User: The target is a pentapeptide repeat family protein from Leptolyngbya sp. NIES-2104.

Target sequence: MAGADLRNADLSNARLAQSTLNGADLVNANLSSAYLGEASFRGATLRNANLKDAVKFDSYMAILCNTVMPDGSVASTER

Starting minibinder: SPRVRITAADRAEVRERSPPLRREFRRLGKERGLSEDGIESVQDLAILAYIWYRKSGASPEEAVALLRAHMPTPESRELAIDFFRRLLEEQ

Computed backbone of the complex, before any changes:
Amino acid sequence: MAGADLRNADLSNARLAQSTLNGADLVNANLSSAYLGEASFRGATLRNANLKDAVKFDSYMAILCNTVMPDGSVASTER
Amino acid sequence: SPRVRITAADRAEVRERSPPLRREFRRLGKERGLSEDGIESVQDLAILAYIWYRKSGASPEEAVALLRAHMPTPESRELAIDFFRRLLEEQ
Repeated sequence: MAGADLRNADLSNARLAQSTLNGADLVNANLSSAYLGEASFRGATLRNANLKDAVKFDSYMAILCNTVMPDGSVASTER
Repeated sequence: SPRVRITAADRAEVRERSPPLRREFRRLGKERGLSEDGIESVQDLAILAYIWYRKSGASPEEAVALLRAHMPTPESRELAIDFFRRLLEEQ
């Protein structure tokens, strides 16, 4: 089952708390400053996504590759 | 290049055109026990589905399916789908 296709979406400052983005394709998405408390990203693909300053991002089981994390660091979880 | 691109301007534009609808669904969400964050997520996800529908050439049923997949409780699902359908009724 494919999740939402949000590639290249500008979701800056979006309020997505308590939602599920499991399995979503967020490649190149801008999630900067988004409110993500209790949101789930299990299996979501965040390659090249920008999460700078996002609030309460939980990376549990998300797929990261060249992903800008809330603190500005770049993370990858792919092998 | 991507055929569908959701921008911050798109999101703002839909949100600015729907204040009475957003107030109605805030009240409905409170009645169903959603938190303020849950209410905002219902509205923002429905707006995203609406923009995707308008720009992608997809059917309304495809947009509804995305909302079902991304709202974790029946209450939030029903509200998000209802909000999306109200946006379809054209402002």

Expert: All structures and binding outcomes here are computed, not measured.

User: Tell me plainly whether L48->Y helps or harms binding.

Expert: It is predicted to harm it badly. In the starting design, our first parent, L48 on helix 2 rests against the target's L11. With tyrosine there, no reliable bound structure emerges, so the new contacts are unknown. The larger, polar-tipped ring may not fit a spot that suits leucine.

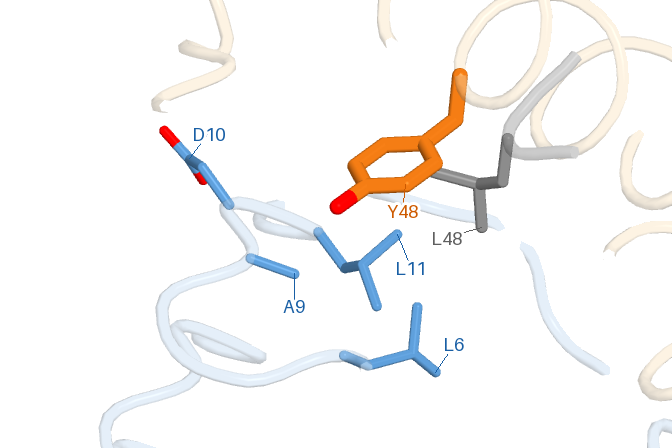
L48->Y beside target L6, A9, D10 and L11, with the old side chain gray, the new one orange and target residues blue. In every panel, a dashed line is a polar contact in that particular model; the text goes by what most predictions agree on, which may be fewer bonds.

User: Does D44->E make this a weaker binder?

Expert: Not weaker; much stronger in the prediction. D44, on helix 2, hydrogen bonds to the backbone of target R15. Glutamate keeps that bond and also packs against target A14, R15 and L16, while the binder's R5 gains packing on target N8. The extra methylene probably lets the side chain lie along the surface while still reaching the backbone. This mutant becomes the parent.

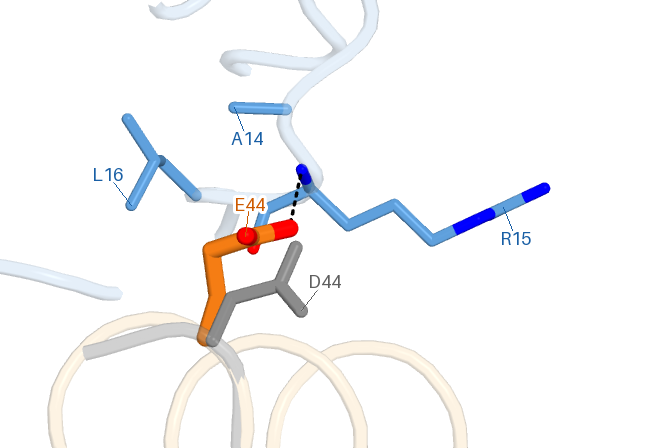
D44->E with target A14, R15 and L16.

User: Is R5->K likely to hurt the interaction?

Expert: No, predicted binding stays about the same. R5, in the binder's opening loop, lies against target N8 and hydrogen bonds to its backbone. Lysine keeps only the packing, which suggests that the bond adds little. The parent retains R5.

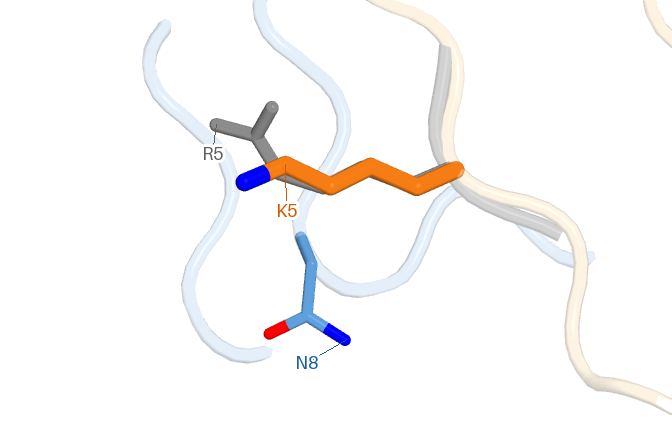
R5->K next to target N8.

User: Does R11->H help or harm?

Expert: It harms predicted binding severely. From helix 1, R11 hydrogen bonds to the backbone of target D10 and S12 and packs against target L11 and A14. The mutant cannot be placed on the target with confidence. Histidine probably lacks the reach and the multiple hydrogen bond donors needed to replace arginine.

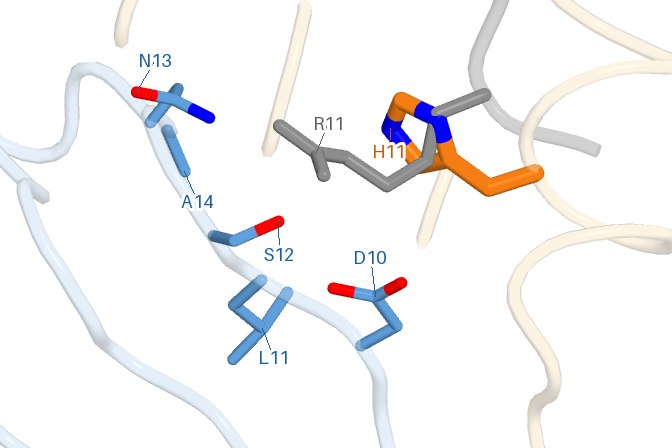
R11->H and the target stretch from D10 to A14.

User: Would L45->N weaken the binder?

Expert: Yes, it is predicted to be weaker. L45, on helix 2, packs against target L16. Asparagine gives that up and hydrogen bonds to target S19, as the binder's S41 now does too. The binder's H70 also loses its packing on target L21 and a bond to the backbone of target T20. The new polar contacts apparently do not repay those losses.

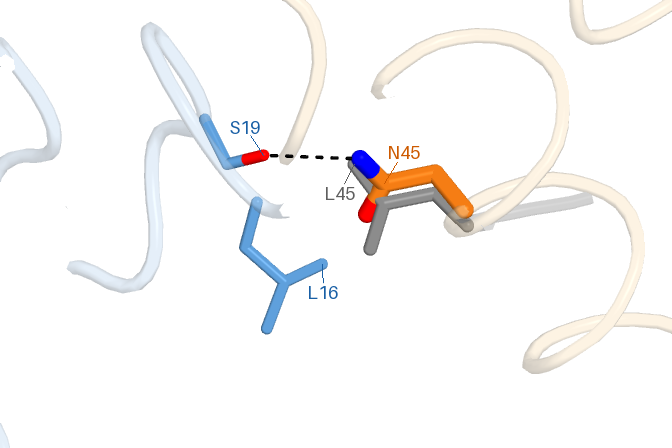
L45->N with target L16 and S19.

User: Could A8->N hurt the interaction?

Expert: Probably not, as the computed outcome is about the same. A8, on helix 1, only grazes target D10, and asparagine merely brushes target D10 and S12. This peripheral position seems to have room for a polar side chain without rewarding it. A8 stays.

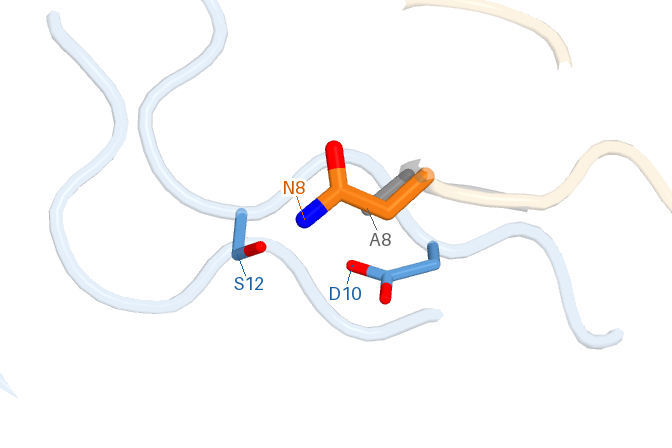
A8->N near target D10 and S12.

User: Tell me whether S41->A helps or harms.

Expert: Neither, really, according to the prediction. S41, on helix 2, sits against target L16 and hydrogen bonds to the backbone of target A17. Alanine preserves the packing alone, so a small side chain appears sufficient even without the hydroxyl. The parent keeps serine.

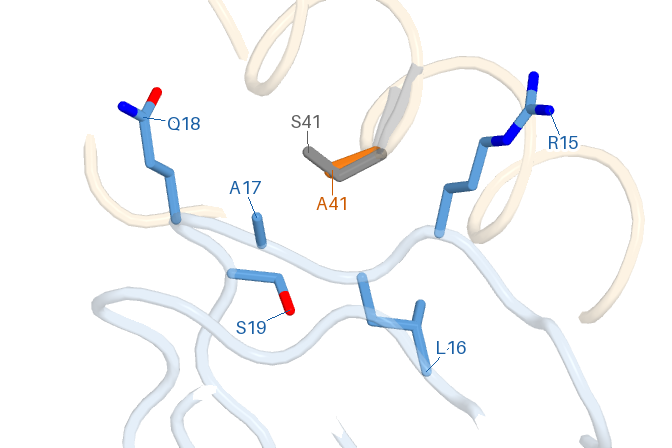
S41->A beside target R15 through S19.

User: Do V4->T and E44->Y together make a weaker binder?

Expert: Yes, far weaker as modelled. In the opening loop, V4 hardly meets target R7, while threonine hydrogen bonds to the backbone of target D5. Y44 packs against target L11, A14, R15 and L16 but loses glutamate's bond to the R15 backbone.

The binder's R11 gains a salt bridge with target D10, yet loses its packing on target L11 and A14 and its bond to the S12 backbone. The ring may be crowding R11 out, although the two edits cannot be judged separately.

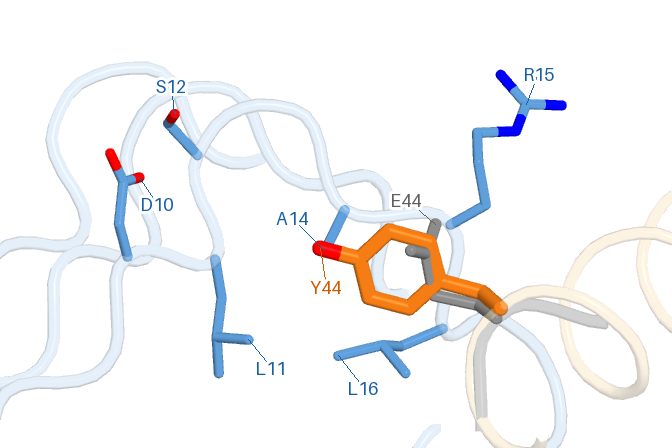
E44->Y with target D10, L11, S12, A14, R15 and L16.

User: Is A8->P likely to hurt the interaction?

Expert: Yes, it is expected to hurt a great deal. Proline packs on target D10, which alanine only skims, but the binder's R11 loses its packing on target A14. Since asparagine is tolerated here, the likelier trouble is proline's rigid backbone and missing amide hydrogen, which could distort helix 1 and shift R11.

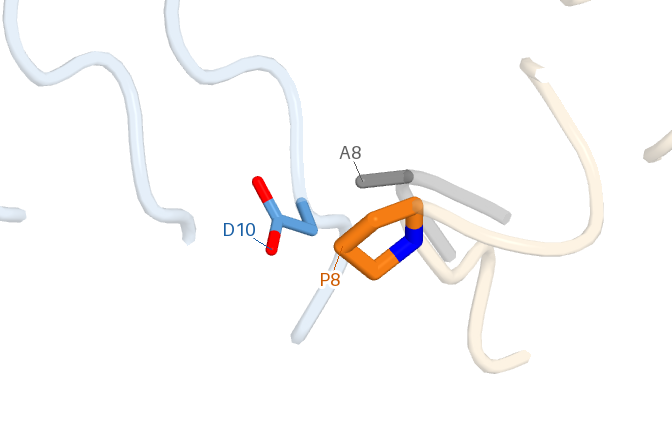
A8->P next to target D10.

User: Does combining R11->Y with E44->Y help or harm?

Expert: It does heavy harm in the prediction. Y11 makes no lasting contact with the target, so arginine's backbone bonds and packing are gone. Y44 still lies against target A14, R15 and L16, again without the hydrogen bond. Neither edit is isolated, but aromatic bulk seems a poor substitute for side chains that bond to this exposed backbone.

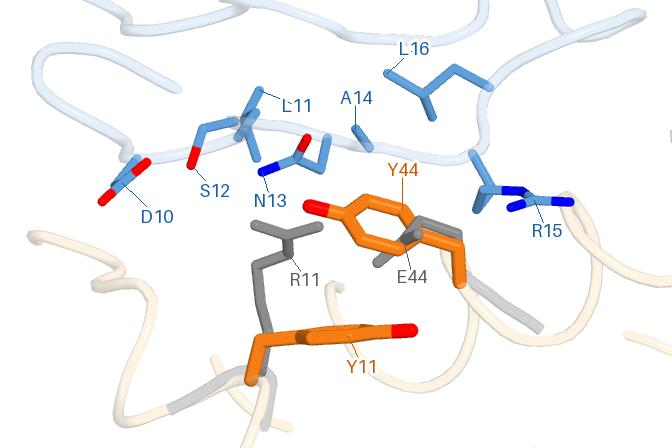
R11->Y and E44->Y along target D10 through L16.

User: Is the binder weaker with R5->H and L45->I?

Expert: Yes, the prediction is weaker. H5 keeps both the packing and the backbone bond that arginine makes with target N8. I45 still packs on target L16 and adds target S19. With nothing obviously lost, the contacts do not explain the drop. Isoleucine's branching near the backbone may suit helix 2 less well, but either edit could be responsible.

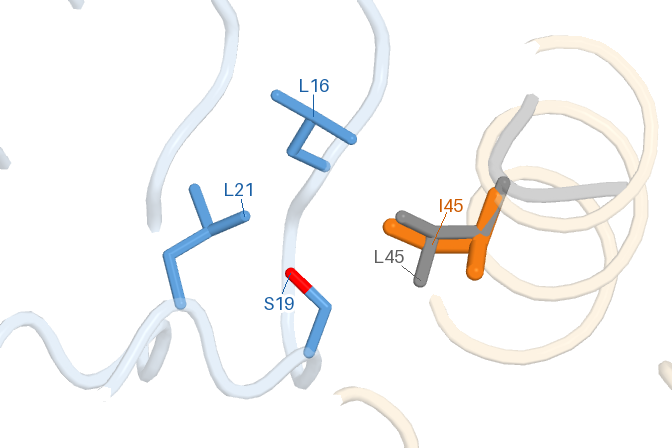
L45->I with target L16, S19 and L21.

User: Would R11->D with S35->A hurt the interaction?

Expert: Yes, predicted binding falls sharply, and no trustworthy complex emerges. In the parent, R11 holds the backbone of target D10 and S12, and the binder's loop residue S35 hydrogen bonds to target Q18. Alanine has no hydroxyl for that bond, while aspartate is short and would bring a negative charge near target D10. The result with histidine makes losing R11 a plausible cause, though S35->A may contribute.

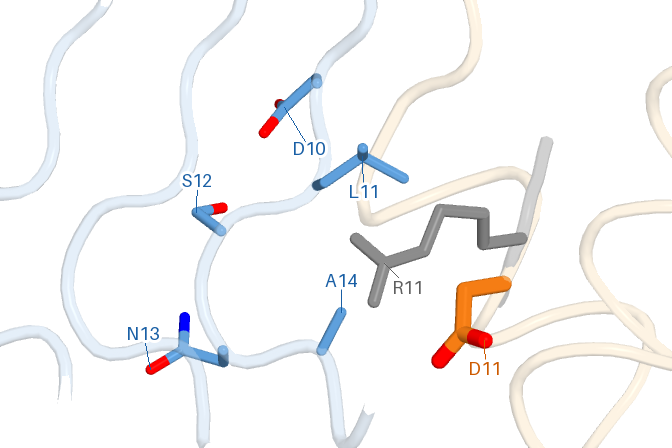
R11->D beside target D10 through A14.

User: Tell me plainly whether S76->K helps or harms.

Expert: It is predicted to help. S76, on helix 4, has no persistent contact with the target. Lysine hydrogen bonds to both the backbone and the side chain of target Q18, probably because its long chain carries a donor across a gap that serine cannot span. This mutant is the new parent.

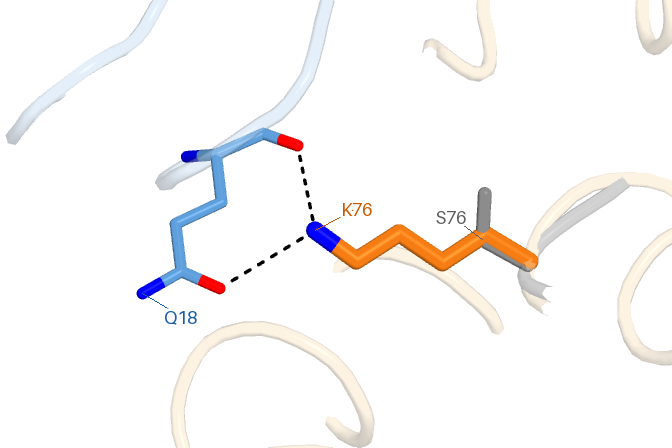
S76->K with target Q18.

User: Do E40->D and M71->L make it a weaker binder?

Expert: No, a stronger one in the prediction. On helix 2, D40 keeps the packing and salt bridge that glutamate makes with target R15. In a binder loop, M71 lightly touches target Q18, S19 and T20, whereas leucine brushes only T20. These contacts do not account for the gain. Shorter, less flexible side chains might cost less to hold in place, but neither edit can take the credit alone. Both carry forward into the parent.

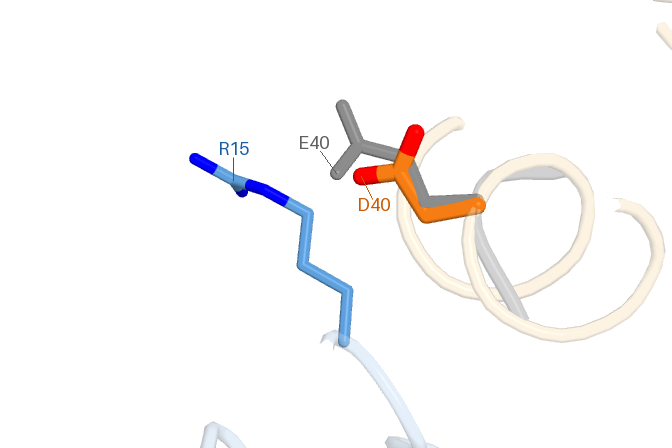
E40->D next to target R15.

User: Are S35->N and K76->N likely to hurt the interaction?

Expert: Yes, the pair is expected to hurt considerably. N35 hydrogen bonds to target Q18 as serine does, but N76 scarcely reaches Q18, so both of lysine's bonds vanish. The backbone of the binder's G38 also loses its bond to Q18. The binder's D37 gains a salt bridge with target R15 and packing on target Y35, apparently without compensating. A looser hold on Q18 is a likely cause, though the blame cannot be divided between the edits.

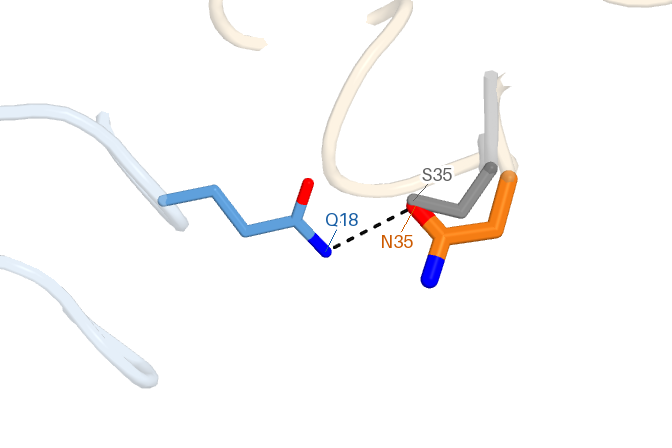
S35->N beside target Q18.

User: Does K76->I help or harm?

Expert: It harms modelled binding greatly. Isoleucine cannot hydrogen bond through its side chain and only grazes target Q18. The binder's D37 again picks up target R15 and Y35, and its H70 gains packing on target T20, but these do not seem to make up the loss. Taken with serine and asparagine, this suggests that position 76 needs both length and a donor at the tip.

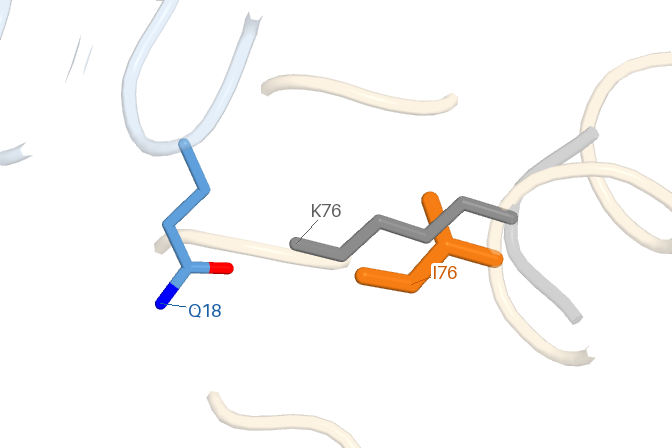
K76->I with target Q18.

User: Does E44->G leave the binder weaker?

Expert: Yes, much weaker by prediction. Glycine makes no stable target contact, giving up the packing on target A14, R15 and L16 and the bond to the R15 backbone. The binder's A8 also loses its packing on target D10. Glycine's flexibility may loosen helix 2 as well. The parent keeps E44.

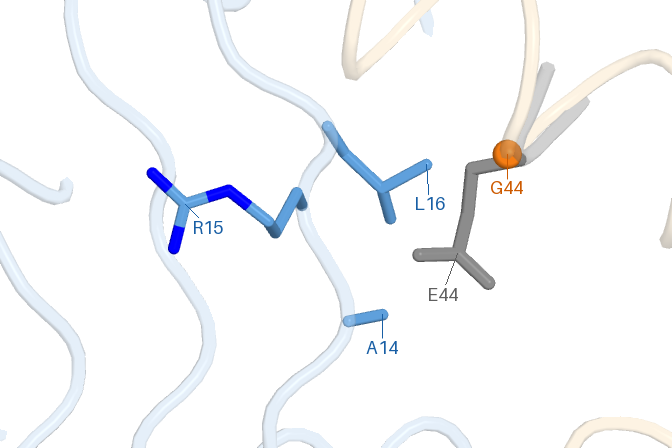
E44->G with target A14, R15 and L16.

User: Which design comes out best overall?

Expert: The one carrying D44->E, S76->K, E40->D and M71->L. It is predicted to bind far better than the starting design, with a confidently modelled interface.

Final sequence: SPRVRITAADRAEVRERSPPLRREFRRLGKERGLSEDGIDSVQELAILAYIWYRKSGASPEEAVALLRAHLPTPEKRELAIDFFRRLLEEQ

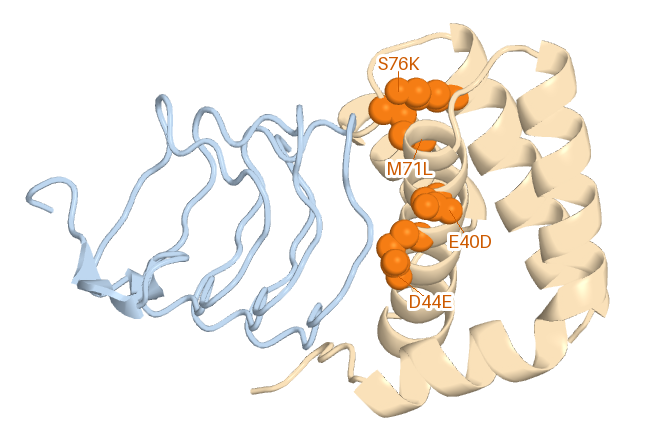
The whole final complex, with the target pale blue, the binder pale orange and side chains that differ from the start as orange spheres.

User: What does this target want from a binder?

Expert: The predictions favor long polar side chains that reach the exposed backbone of its loops. On the binder, that means arginine at 11 for target D10 and S12, glutamate at 44 for target R15, and lysine at 76 for target Q18. R11 and E44 also pack along the surface, and at 44 the combination seems to matter: aspartate offers only the bond, and tyrosine only the packing.

Beside these, the predictions favor leucine at binder positions 45 and 48, against target L16 and L11. The binder's D40 pairs with target R15, though its advantage is seen only together with L71. Binder I6, L66 and H70 also contact the target, but no edit tests them. There is some latitude elsewhere on the binder, with lysine tolerated at 5, asparagine at 8 and alanine at 41.

The predictions argue against replacing R11 or K76, and against proline at 8, glycine at 44, asparagine at 45 and tyrosine at 48. Tyrosine at 44 also fares poorly, though it appears only alongside other edits. They give little reason to chase new contacts at the cost of the backbone bonds and leucine packing already in place.